# A nanobody against CoA pyrophosphatase, side chain by side chain

An arginine on a strand of CoA pyrophosphatase meets our starting nanobody in two ways, pairing with a glutamate and resting against a tyrosine. Elsewhere, the site offers a hydrophobic patch and a helix rich in glutamates.

Target sequence: MSARSQLQQVIAKHRVSAGATQKLPNEWISMNVESNAVRKAAVLILFGSARDTALADGAQAQDLDLLFVERATTLRKHAGQIAFPGGGIDEEDSSVAAAALREAWEETGVDTNGIEVLGHLSETELPVSNFLVTPVLGWWHTESKVHAVDPAESAGVFRAPVAQLLDPKNRLTGVVQRNQQKFTSPAFEFEDRIIWGFTAIVLDRLFTELGWTRPWNTHRELQMA

Starting nanobody: QVQLVESGGGLVQAGGSLRLSCAASGRTSSIVEMAWFRRAPGKEREFVAAIVFKNDSTYYTDSVKGRFTISRDHAKNTVSLQMNSLRPEDTAVYYCAAMTEASRAMLLYDSWGQGTRVTVSA

Predicted complex (target, then binder):
Amino acid sequence: MSARSQLQQVIAKHRVSAGATQKLPNEWISMNVESNAVRKAAVLILFGSARDTALADGAQAQDLDLLFVERATTLRKHAGQIAFPGGGIDEEDSSVAAAALREAWEETGVDTNGIEVLGHLSETELPVSNFLVTPVLGWWHTESKVHAVDPAESAGVFRAPVAQLLDPKNRLTGVVQRNQQKFTSPAFEFEDRIIWGFTAIVLDRLFTELGWTRPWNTHRELQMA
Amino acid sequence: QVQLVESGGGLVQAGGSLRLSCAASGRTSSIVEMAWFRRAPGKEREFVAAIVFKNDSTYYTDSVKGRFTISRDHAKNTVSLQMNSLRPEDTAVYYCAAMTEASRAMLLYDSWGQGTRVTVSA
């Protein structure tokens, strides 16, 4: 089964099970998001070709990469924050997909005409900021150049091969100690970057639903900022 | 980068009113949104209200709709929370928070005030 077909099956499962908001792990929930306290956001999980050739219909997971944005560096190199392109949904956005595409264009300059929206996943709560976040799945059939449109806001834009993100050697558990509480999330190492927190939780769930997740050492921990 | 200072907290009887203010300083041109959160004793922090700077759209948690109003003074870089018809369950420390352009993709408030205490007596 191709990666595209697997993505379509996951989207169909979320559509049939619609109405169930995804929650973060209990230790990450510091407040409840009320049903009428609506801050809606969209992020774009954009699958492109990890090869030097255009994205093929029969592509497998190892043929794909993902697009990320990176906040400017902090005191620790790996303490920077990495996210999918995305942001709050504006009143002028015609759909959650339109919001995800608009945010990706604003942040990276990507030509959204080269992106097919496959669908979206269920909303996921982000209680720390009171957002309900819809992950939108994109198929980057026609590539365009990308860059950090606002260098003061972002340290960069990068693509990470799915095969490297799935490699158990690059998997670890991010740990944050805050006010005598321990918070953990899955994490992905790619080059000198660590993808962790909300972004990694969404990504790890998607990879597991796709059946792509390989067994990895959850006891390998890294203290995050 | 951005510093936030809350004011206006205090003690008030149920049914009364208070107006909280949050003054922003530093790189205030980077702010895209400001919000109020609160933490009651023994409870988790909860969202109260937000105002988006692009278009002044406002959002409120259900328990405060119709009683609280968030507003912005464009000239002073000040956001206010007018709290009317106060109830004992509104007793909390109220925190001002700002989301800047640097944290917009993360959907995180990256600047926080120290908080101002509001106590509503029965």
């Amino acid at each position: 089964m191709s990666a595209r077909s697997q993505l379509q099956q996951v989207i169909a499962k979320h559509r049939v099970s619609a109405g169930a908001t995804q929650k973060l792990p209990n230790e990450w929930i510091s407040m409840n998001v009320e049903s009428n306290a609506v801050r809606k956001a969209a992020v774009l999980i954009l699958f492109g070709s990890a090869r030097d050739t255009a994205l093929a219909d029969g592509a497998q997971a190892q043929d794909l990469d993902l697009l990320f944005v990176e906040r400017a560096t902090t005191l620790r190199k790996h303490a920077g924050q990495i996210a999918f392109p995305g942001g709050g949904i504006d009143e002028e956005d015609s759909s959650v997909a339109a919001a995800a595409l608009r945010e990706a264009w604003e942040e990276t300059g990507v030509d959204t005409n080269g992106i097919e929206v496959l669908g979206h996943l269920s909303e996921t709560e982000l209680p720390v900021s009171n957002f309900l976040v819809t992950p939108v799945l994109g198929w980057w059939h026609t590539e365009s150049k990308v860059h950090a449109v606002d260098p003061a806001e972002s340290a960069g834009v990068f693509r990470a091969p799915v095969a490297q993100l799935l490699d158990p050697k690059n998997r670890l558990t991010g740990v944050v100690q805050r006010n005598q509480q321990k918070f953990t999330s899955p994490a992905f190492e790619f080059e000198d970057r660590i993808i962790w927190g909300f972004t990694a939780i969404v990504l790890d769930r998607l990879f597991t639903e796709l059946g792509w997740t390989r067994p990895w050492n959850t006891h390998r921990e890294l203290q995050m900022a | 980068q951005v510093q936030l200072v809350e004011s206006g907290g205090g003690l008030v009887q149920a049914g009364g009113s208070l107006r909280l203010s949050c003054a922003a300083s530093g790189r205030t041109s980077s702010i895209v949104e400001m919000a109020w959160f609160r933490r009651a004793p023994g409870k988790e922090r909860e969202f109260v209200a937000a105002i988006v700077f692009k278009n002044d759209s406002t959002y409120y948690t259900d328990s405060v709709k119709g009683r609280f109003t968030i507003s912005r003074d464009h000239a002073k870089n000040t956001v206010s929370l007018q709290m009317n018809s106060l109830r004992p369950e509104d007793t909390a420390v109220y925190y001002c928070a700002a989301m800047t352009e640097a944290s917009r993709a993360m959907l995180l408030y990256d600047s926080w005030g120290q908080g101002t205490r509001v106590t509503v007596s029965a």

Nothing here is measured: structures and binding outcomes alike are computed predictions. Numbering runs sequentially along each chain, without an antibody scheme. Each design mutates the best one so far, called the template, and is compared with it.

## Around the target's arginines

The first design is S103W, in the binder's CDR3 loop, where the serine only grazes target R71. As far as predicted binding goes, the mutation is detrimental, and the template stays. The variant has no reliable placement on the target, so contacts cannot explain the loss, though tryptophan may simply be too bulky here.

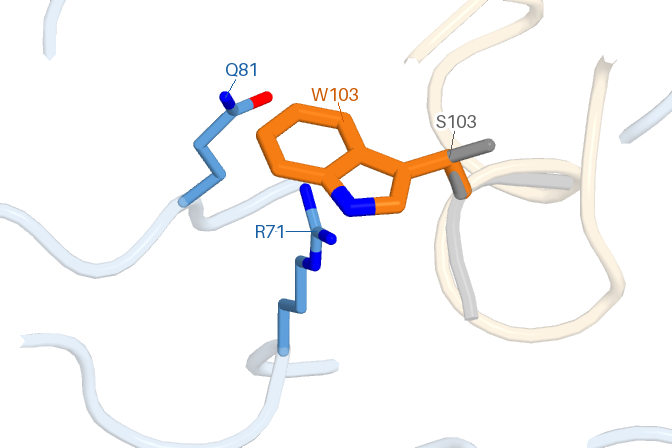
S103W laid onto the template's pose, with the old side chain gray, the new one orange, and target R71 and Q81 blue. In every panel, a dashed line is a polar contact in that particular model; the text counts only contacts that most of the models share.

E33D shortens a CDR1 glutamate that forms a salt bridge with target R39. Following this mutation, the modelled complex is more stable, and the design becomes the template. Aspartate keeps the bridge, and binder Y109 gains a hydrogen bond to R39. The shorter acid may hold the arginine where the tyrosine can also reach it.

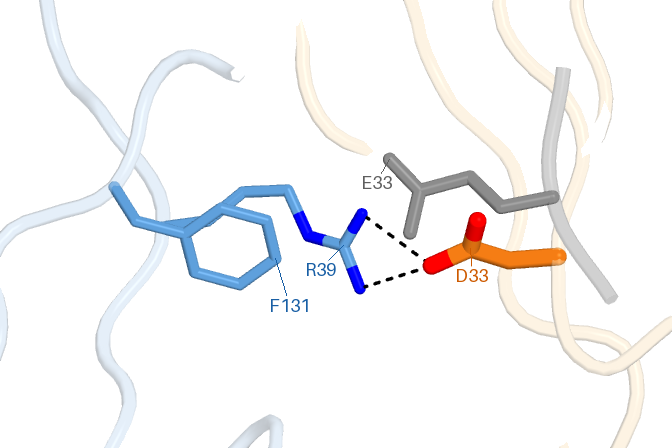
E33D with target R39 and F131.

Y109H changes that CDR3 tyrosine, which also rests against target S129. Predicted affinity after the mutation stands far below the template's. Histidine still meets S129, but the bond to R39 disappears and the binder shifts. The smaller ring probably cannot match the reach of the tyrosine hydroxyl.

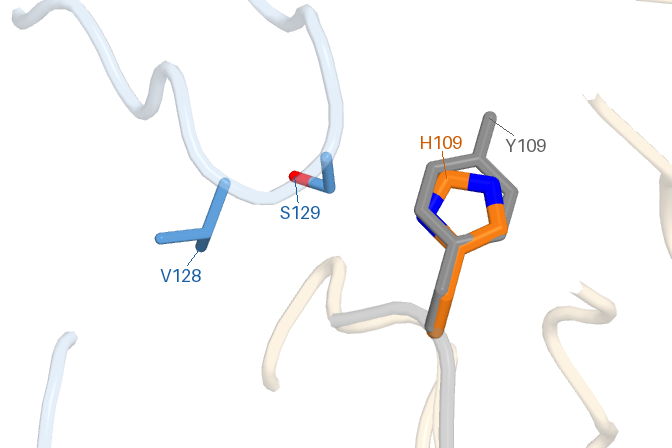
Y109H with target V128 and S129, the old binder laid onto the new pose.

## CDR3 and the acidic helix

S103P/R104G replaces both the serine beside target R71 and the binder arginine that forms salt bridges with target E103, E106 and E107. The variant shows much poorer predicted binding. No convincing bound arrangement emerges. Lost charge pairing is a plausible cause, but proline and glycine also alter backbone flexibility, and the effects cannot be separated.

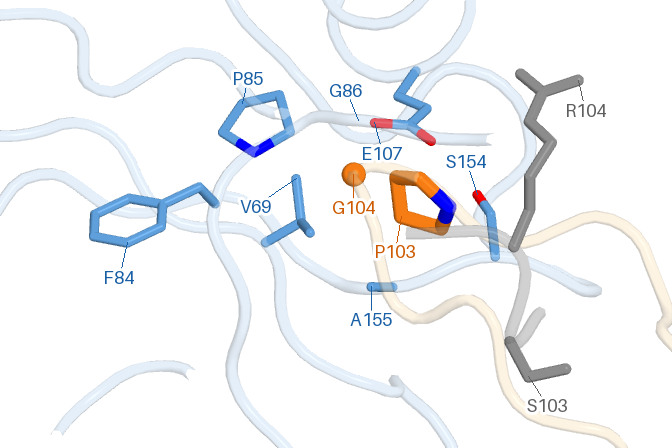
S103P/R104G laid onto the template's pose, near target F84, G86 and E107.

A105S adds a hydroxyl to a CDR3 alanine that lightly brushes target V69, A83, F84, G86 and E107. Computationally, this binder binds comparably to the template, so alanine stays. Serine hydrogen-bonds to E107 and the G86 backbone, while binder framework residue E44 picks up target M31. The new bonds may only repay the cost of taking the hydroxyl out of water.

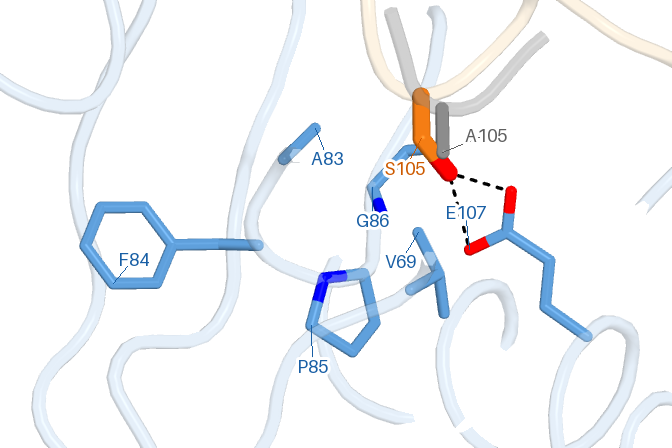
A105S among target V69, A83, F84, G86 and E107.

R104F puts an aromatic ring in place of the binder arginine facing the target's glutamate cluster. For predicted binding, it is strongly detrimental. The variant cannot be positioned with confidence. Since this mutation comes alone, it implicates the arginine directly: phenylalanine has neither charge nor side-chain hydrogen bonds to offer the acids, which likely explains the loss.

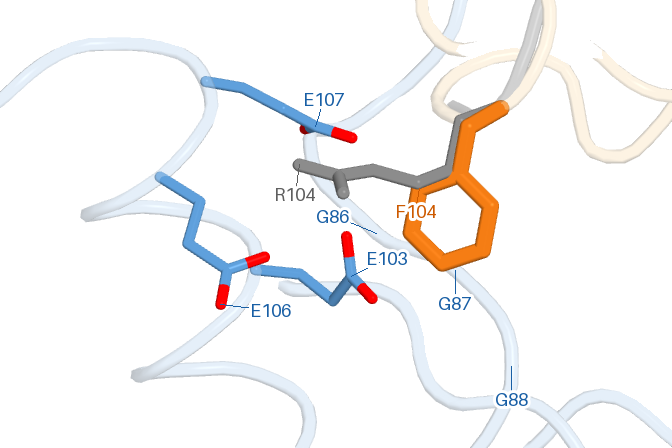
R104F laid onto the template's pose, facing target E103, E106 and E107.

## Where CDR2 and CDR3 meet the target's loops and strands

Y59N/Y109R replaces two binder tyrosines: Y59 in CDR2 lies against target R39, while Y109 bonds to R39 and touches target S129. Following these mutations, the modelled complex is much less stable. N59 still meets R39 and R109 bonds to the S129 backbone, but its positive charge now sits near R39.

The binder shifts, with its E46 and M106 picking up target E34 and G197, respectively. Meanwhile its A102 leaves target E153, and its R104 loses the bridges to target E103 and E106. Repulsion could drive this rearrangement, although neither mutation is tested alone.

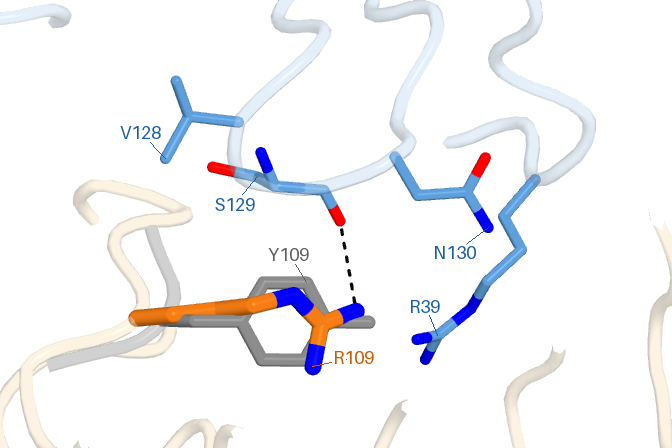
Y109R with target R39, S129 and N130, the old binder laid onto the new pose.

N55L/L108E alters two loosely engaged residues: N55 in CDR2 skims target E91 and E92, and L108 in CDR3 skims target Q81, V128 and S129. Predicted affinity afterward stands above the template's, so both mutations join E33D in the new template.

L55 settles against E92, while E108 forms a salt bridge with target R71 and a hydrogen bond with Q81. R71 also gains a hydrogen bond from binder S103 and gives up its previous partner, binder D110. An acid seems well suited to this polar corner, but either mutation could supply the gain.

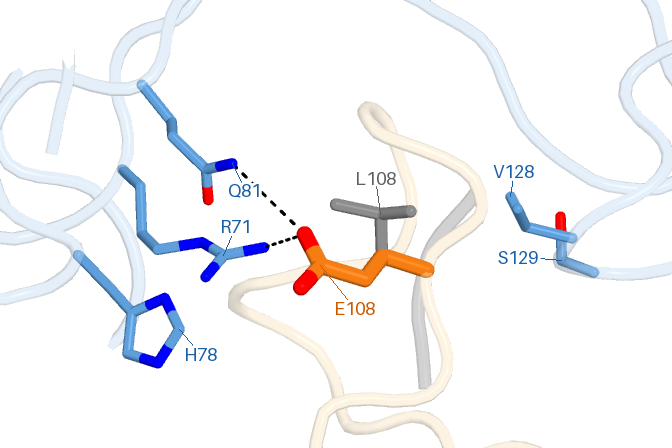
L108E with target R71, H78, Q81, V128 and S129.

M99W/R104K enlarges a CDR3 methionine lying against target F131 and swaps the arginine at the glutamate cluster for lysine. This variant's expected affinity is far lower than the template's. Its bound geometry is too uncertain to interpret. Lysine keeps the charge but lacks arginine's broad hydrogen-bonding head, and tryptophan may crowd F131; either could be responsible.

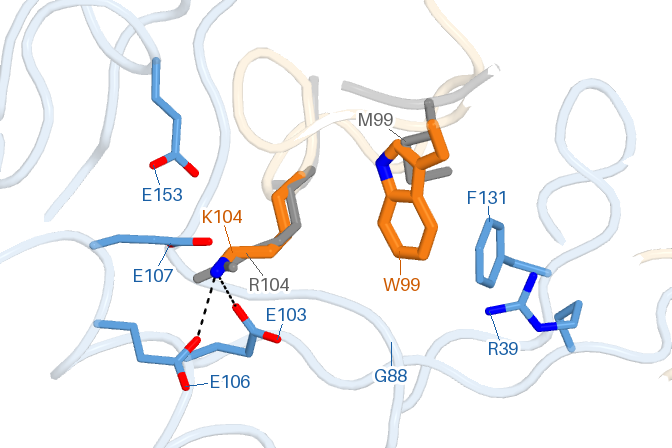
M99W/R104K with target F131, E103, E106 and E107.

L55N/S103G reverts the binder leucine touching target E92 and removes the serine side chain bonded to target R71. Computationally, the binder carrying both compares very unfavorably with the template. N55 hardly reaches E92, and G103 makes no lasting contact. Binder F37, F47 and S57 also lose contacts with target S129, V38 and E91, respectively. This suggests a wider loosening, which the pair cannot pin on either mutation.

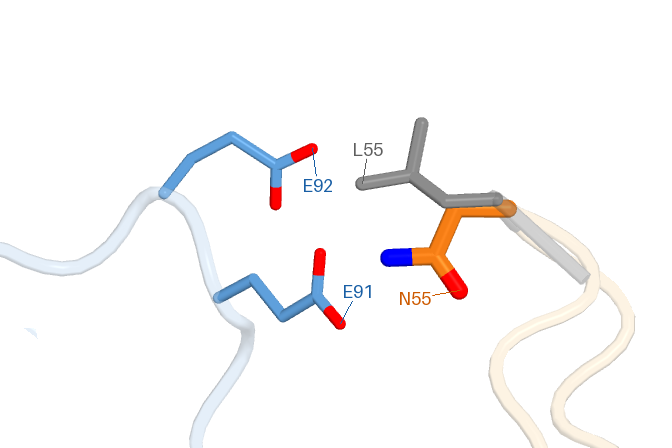
L55N with target E91 and E92.

V52W/A105Y enlarges two small residues: V52 in CDR2, just within reach of target R39, and A105, loosely surrounded by target V69, E107 and their neighbors. As far as modelled binding goes, the pair is highly detrimental.

W52 hydrogen-bonds to target D90, Y105 presses against target V69, E107 and S154, and binder D110 regains its bridge to target R71. However, binder S103 loses R71 and binder F37 loses target S129. The added bulk may strain the fit, though the contacts alone do not explain so large a drop.

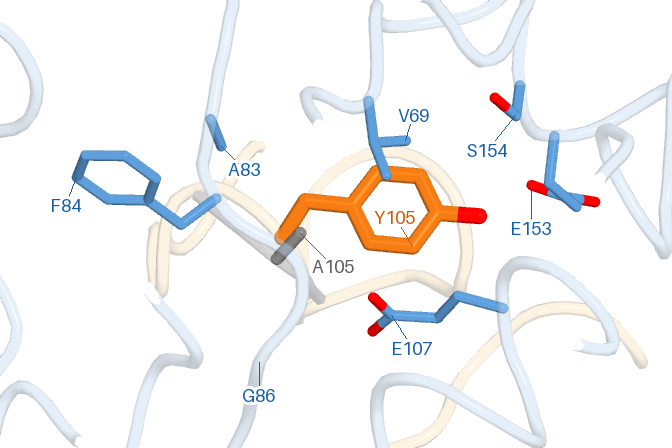
A105Y with target V69, F84, E107 and S154.

A102R/M106N changes two CDR3 residues. A102 touches target E153 and bonds to it through its backbone, while M106 lies across target R71, Q81, I82 and A83. Following these mutations, the predicted complex is far less stable. There is no trustworthy pose to inspect. Arginine may be too large for the alanine's place, or asparagine too short and polar for the methionine's.

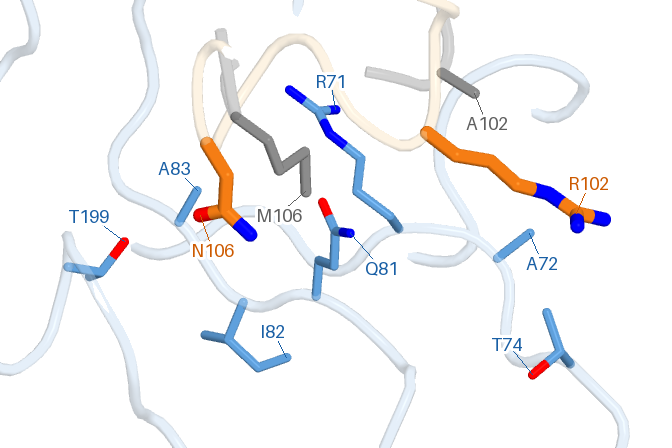
A102R/M106N with target R71, Q81, I82 and A83.

Y59Q/Y109L exchanges the two binder tyrosines around target R39 for uncharged, nonaromatic residues. The variant shows much poorer computed binding, and its position on the target is unresolved. Because no positive charge is introduced this time, the result suggests that one or both tyrosines matter in their own right.

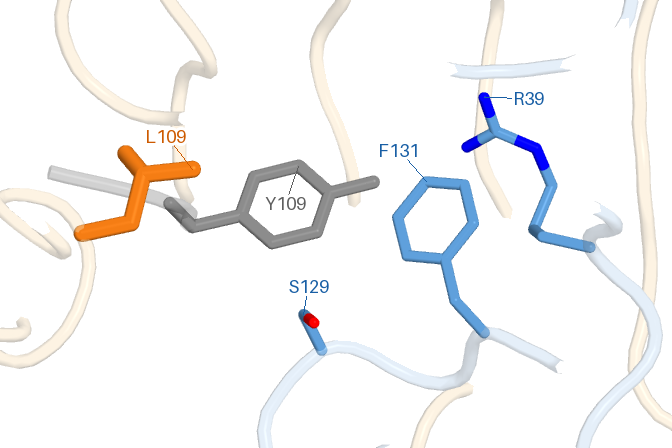
Y109L laid onto the template's pose, with target R39, S129 and F131.

K54T removes a CDR2 lysine that forms a salt bridge with target D90 but also sits near the positive target R102. Predicted affinity is far lower than the template's. Threonine makes only glancing contact with D90. The salt bridge is apparently worth more than relief from the nearby repulsion.

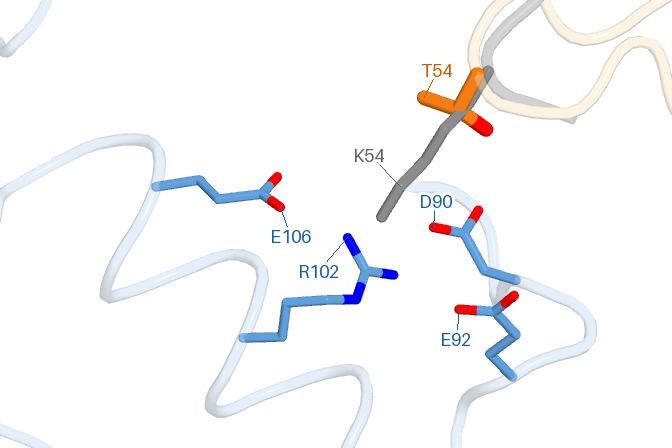
K54T with target D90, E92, R102 and E106.

## The surface around target R71 and Q81

E108L/Y109I replaces the binder glutamate that engages target R71 and Q81, along with the tyrosine spanning target R39 and S129. Computationally, this binder binds far less favorably than the template. It yields no dependable complex. Neither aliphatic side chain can make the old polar interactions, a likely cause, though the share of each is unknown.

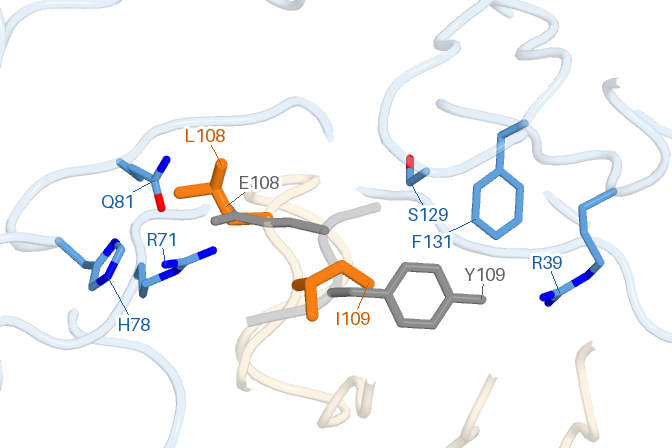
E108L/Y109I laid onto the template's pose, with target R39, R71, Q81 and S129.

S103G, now on its own, removes the binder hydroxyl bonded to target R71. For predicted binding, the mutation is strongly detrimental. Glycine scarcely meets R71, so the hydrogen bond is gone, and the loop may also become too flexible. This mutation could be enough to account for the L55N/S103G result, leaving the value of L55 unsettled.

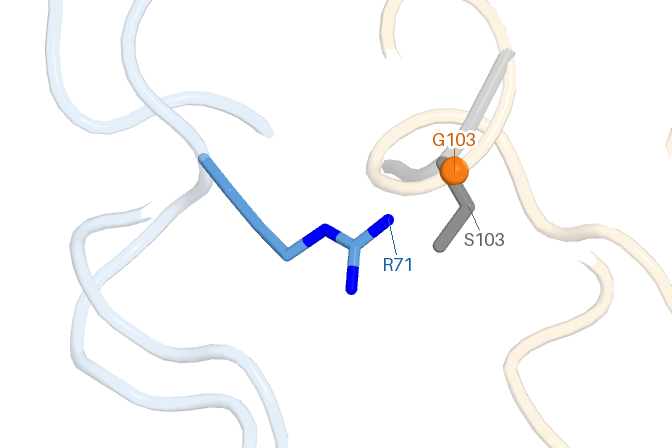
S103G with target R71.

L55T/M106N puts polar residues in place of the binder leucine on target E92 and the methionine across target R71, Q81, I82 and A83. Following these mutations, the modelled complex is much less stable. T55 only brushes target D90, and N106 retains just Q81. Binder S57 and S103 lose their hydrogen bonds to target E91 and R71. The shorter side chains probably cover too little surface, but their separate effects are unknown.

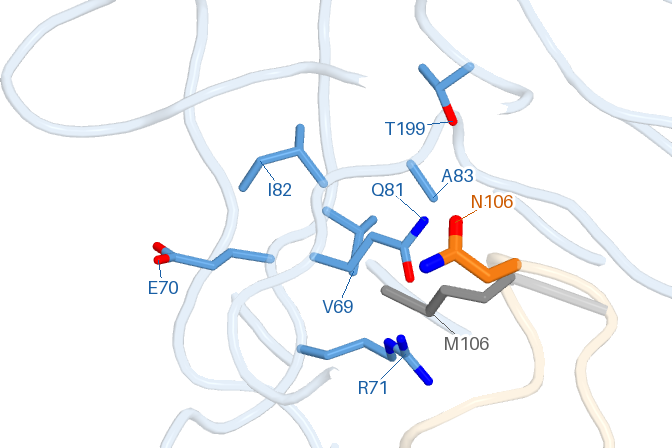
M106N with target R71, Q81, I82 and A83.

## The whole interface

The best design carries E33D/N55L/L108E. It is predicted to bind far better than the starting nanobody, with moderate confidence in the modelled interface.

Final nanobody: QVQLVESGGGLVQAGGSLRLSCAASGRTSSIVDMAWFRRAPGKEREFVAAIVFKLDSTYYTDSVKGRFTISRDHAKNTVSLQMNSLRPEDTAVYYCAAMTEASRAMLEYDSWGQGTRVTVSA

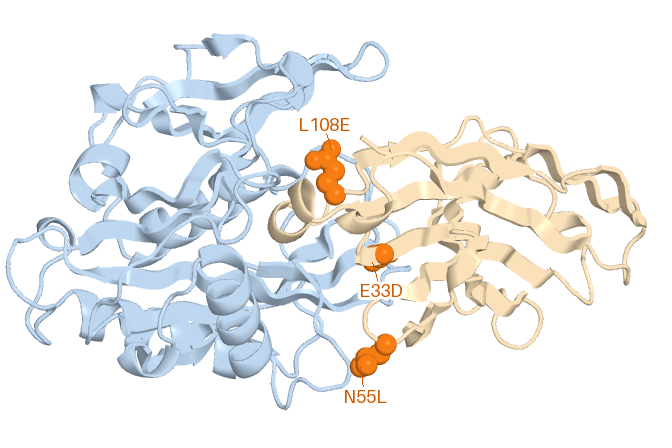
The final complex, with the target pale blue, the binder pale orange, and the side chains from E33D/N55L/L108E as orange spheres.

The predictions favor a binder that answers each charged patch locally. That means arginine at binder position 104 for target E103, E106 and E107, and lysine at 54 for target D90. Target R39 is best served by aspartate at 33 and tyrosine at 109, and target R71 by a small, hydrogen-bonding serine at 103. Single mutations support each of these choices.

Evidence from paired mutations is less direct, but favors glutamate at 108, leucine at 55, tyrosine at 59, methionines at 99 and 106, and small residues at 52 and 102. Position 105 accepts alanine or serine. Binder L107 sits in the hydrophobic patch formed by target A41, L126, F131 and V133, while framework F37 and F47 rest on target loops; none of these binder residues is tested by mutation.

The predictions argue against removing the charges at 54 and 104, placing a positive side chain beside target R39, and putting glycine or bulky rings into binder positions 103 to 105. They also caution against chasing extra hydrogen bonds, which can leave predicted binding unchanged or accompany a large loss when existing contacts are disturbed.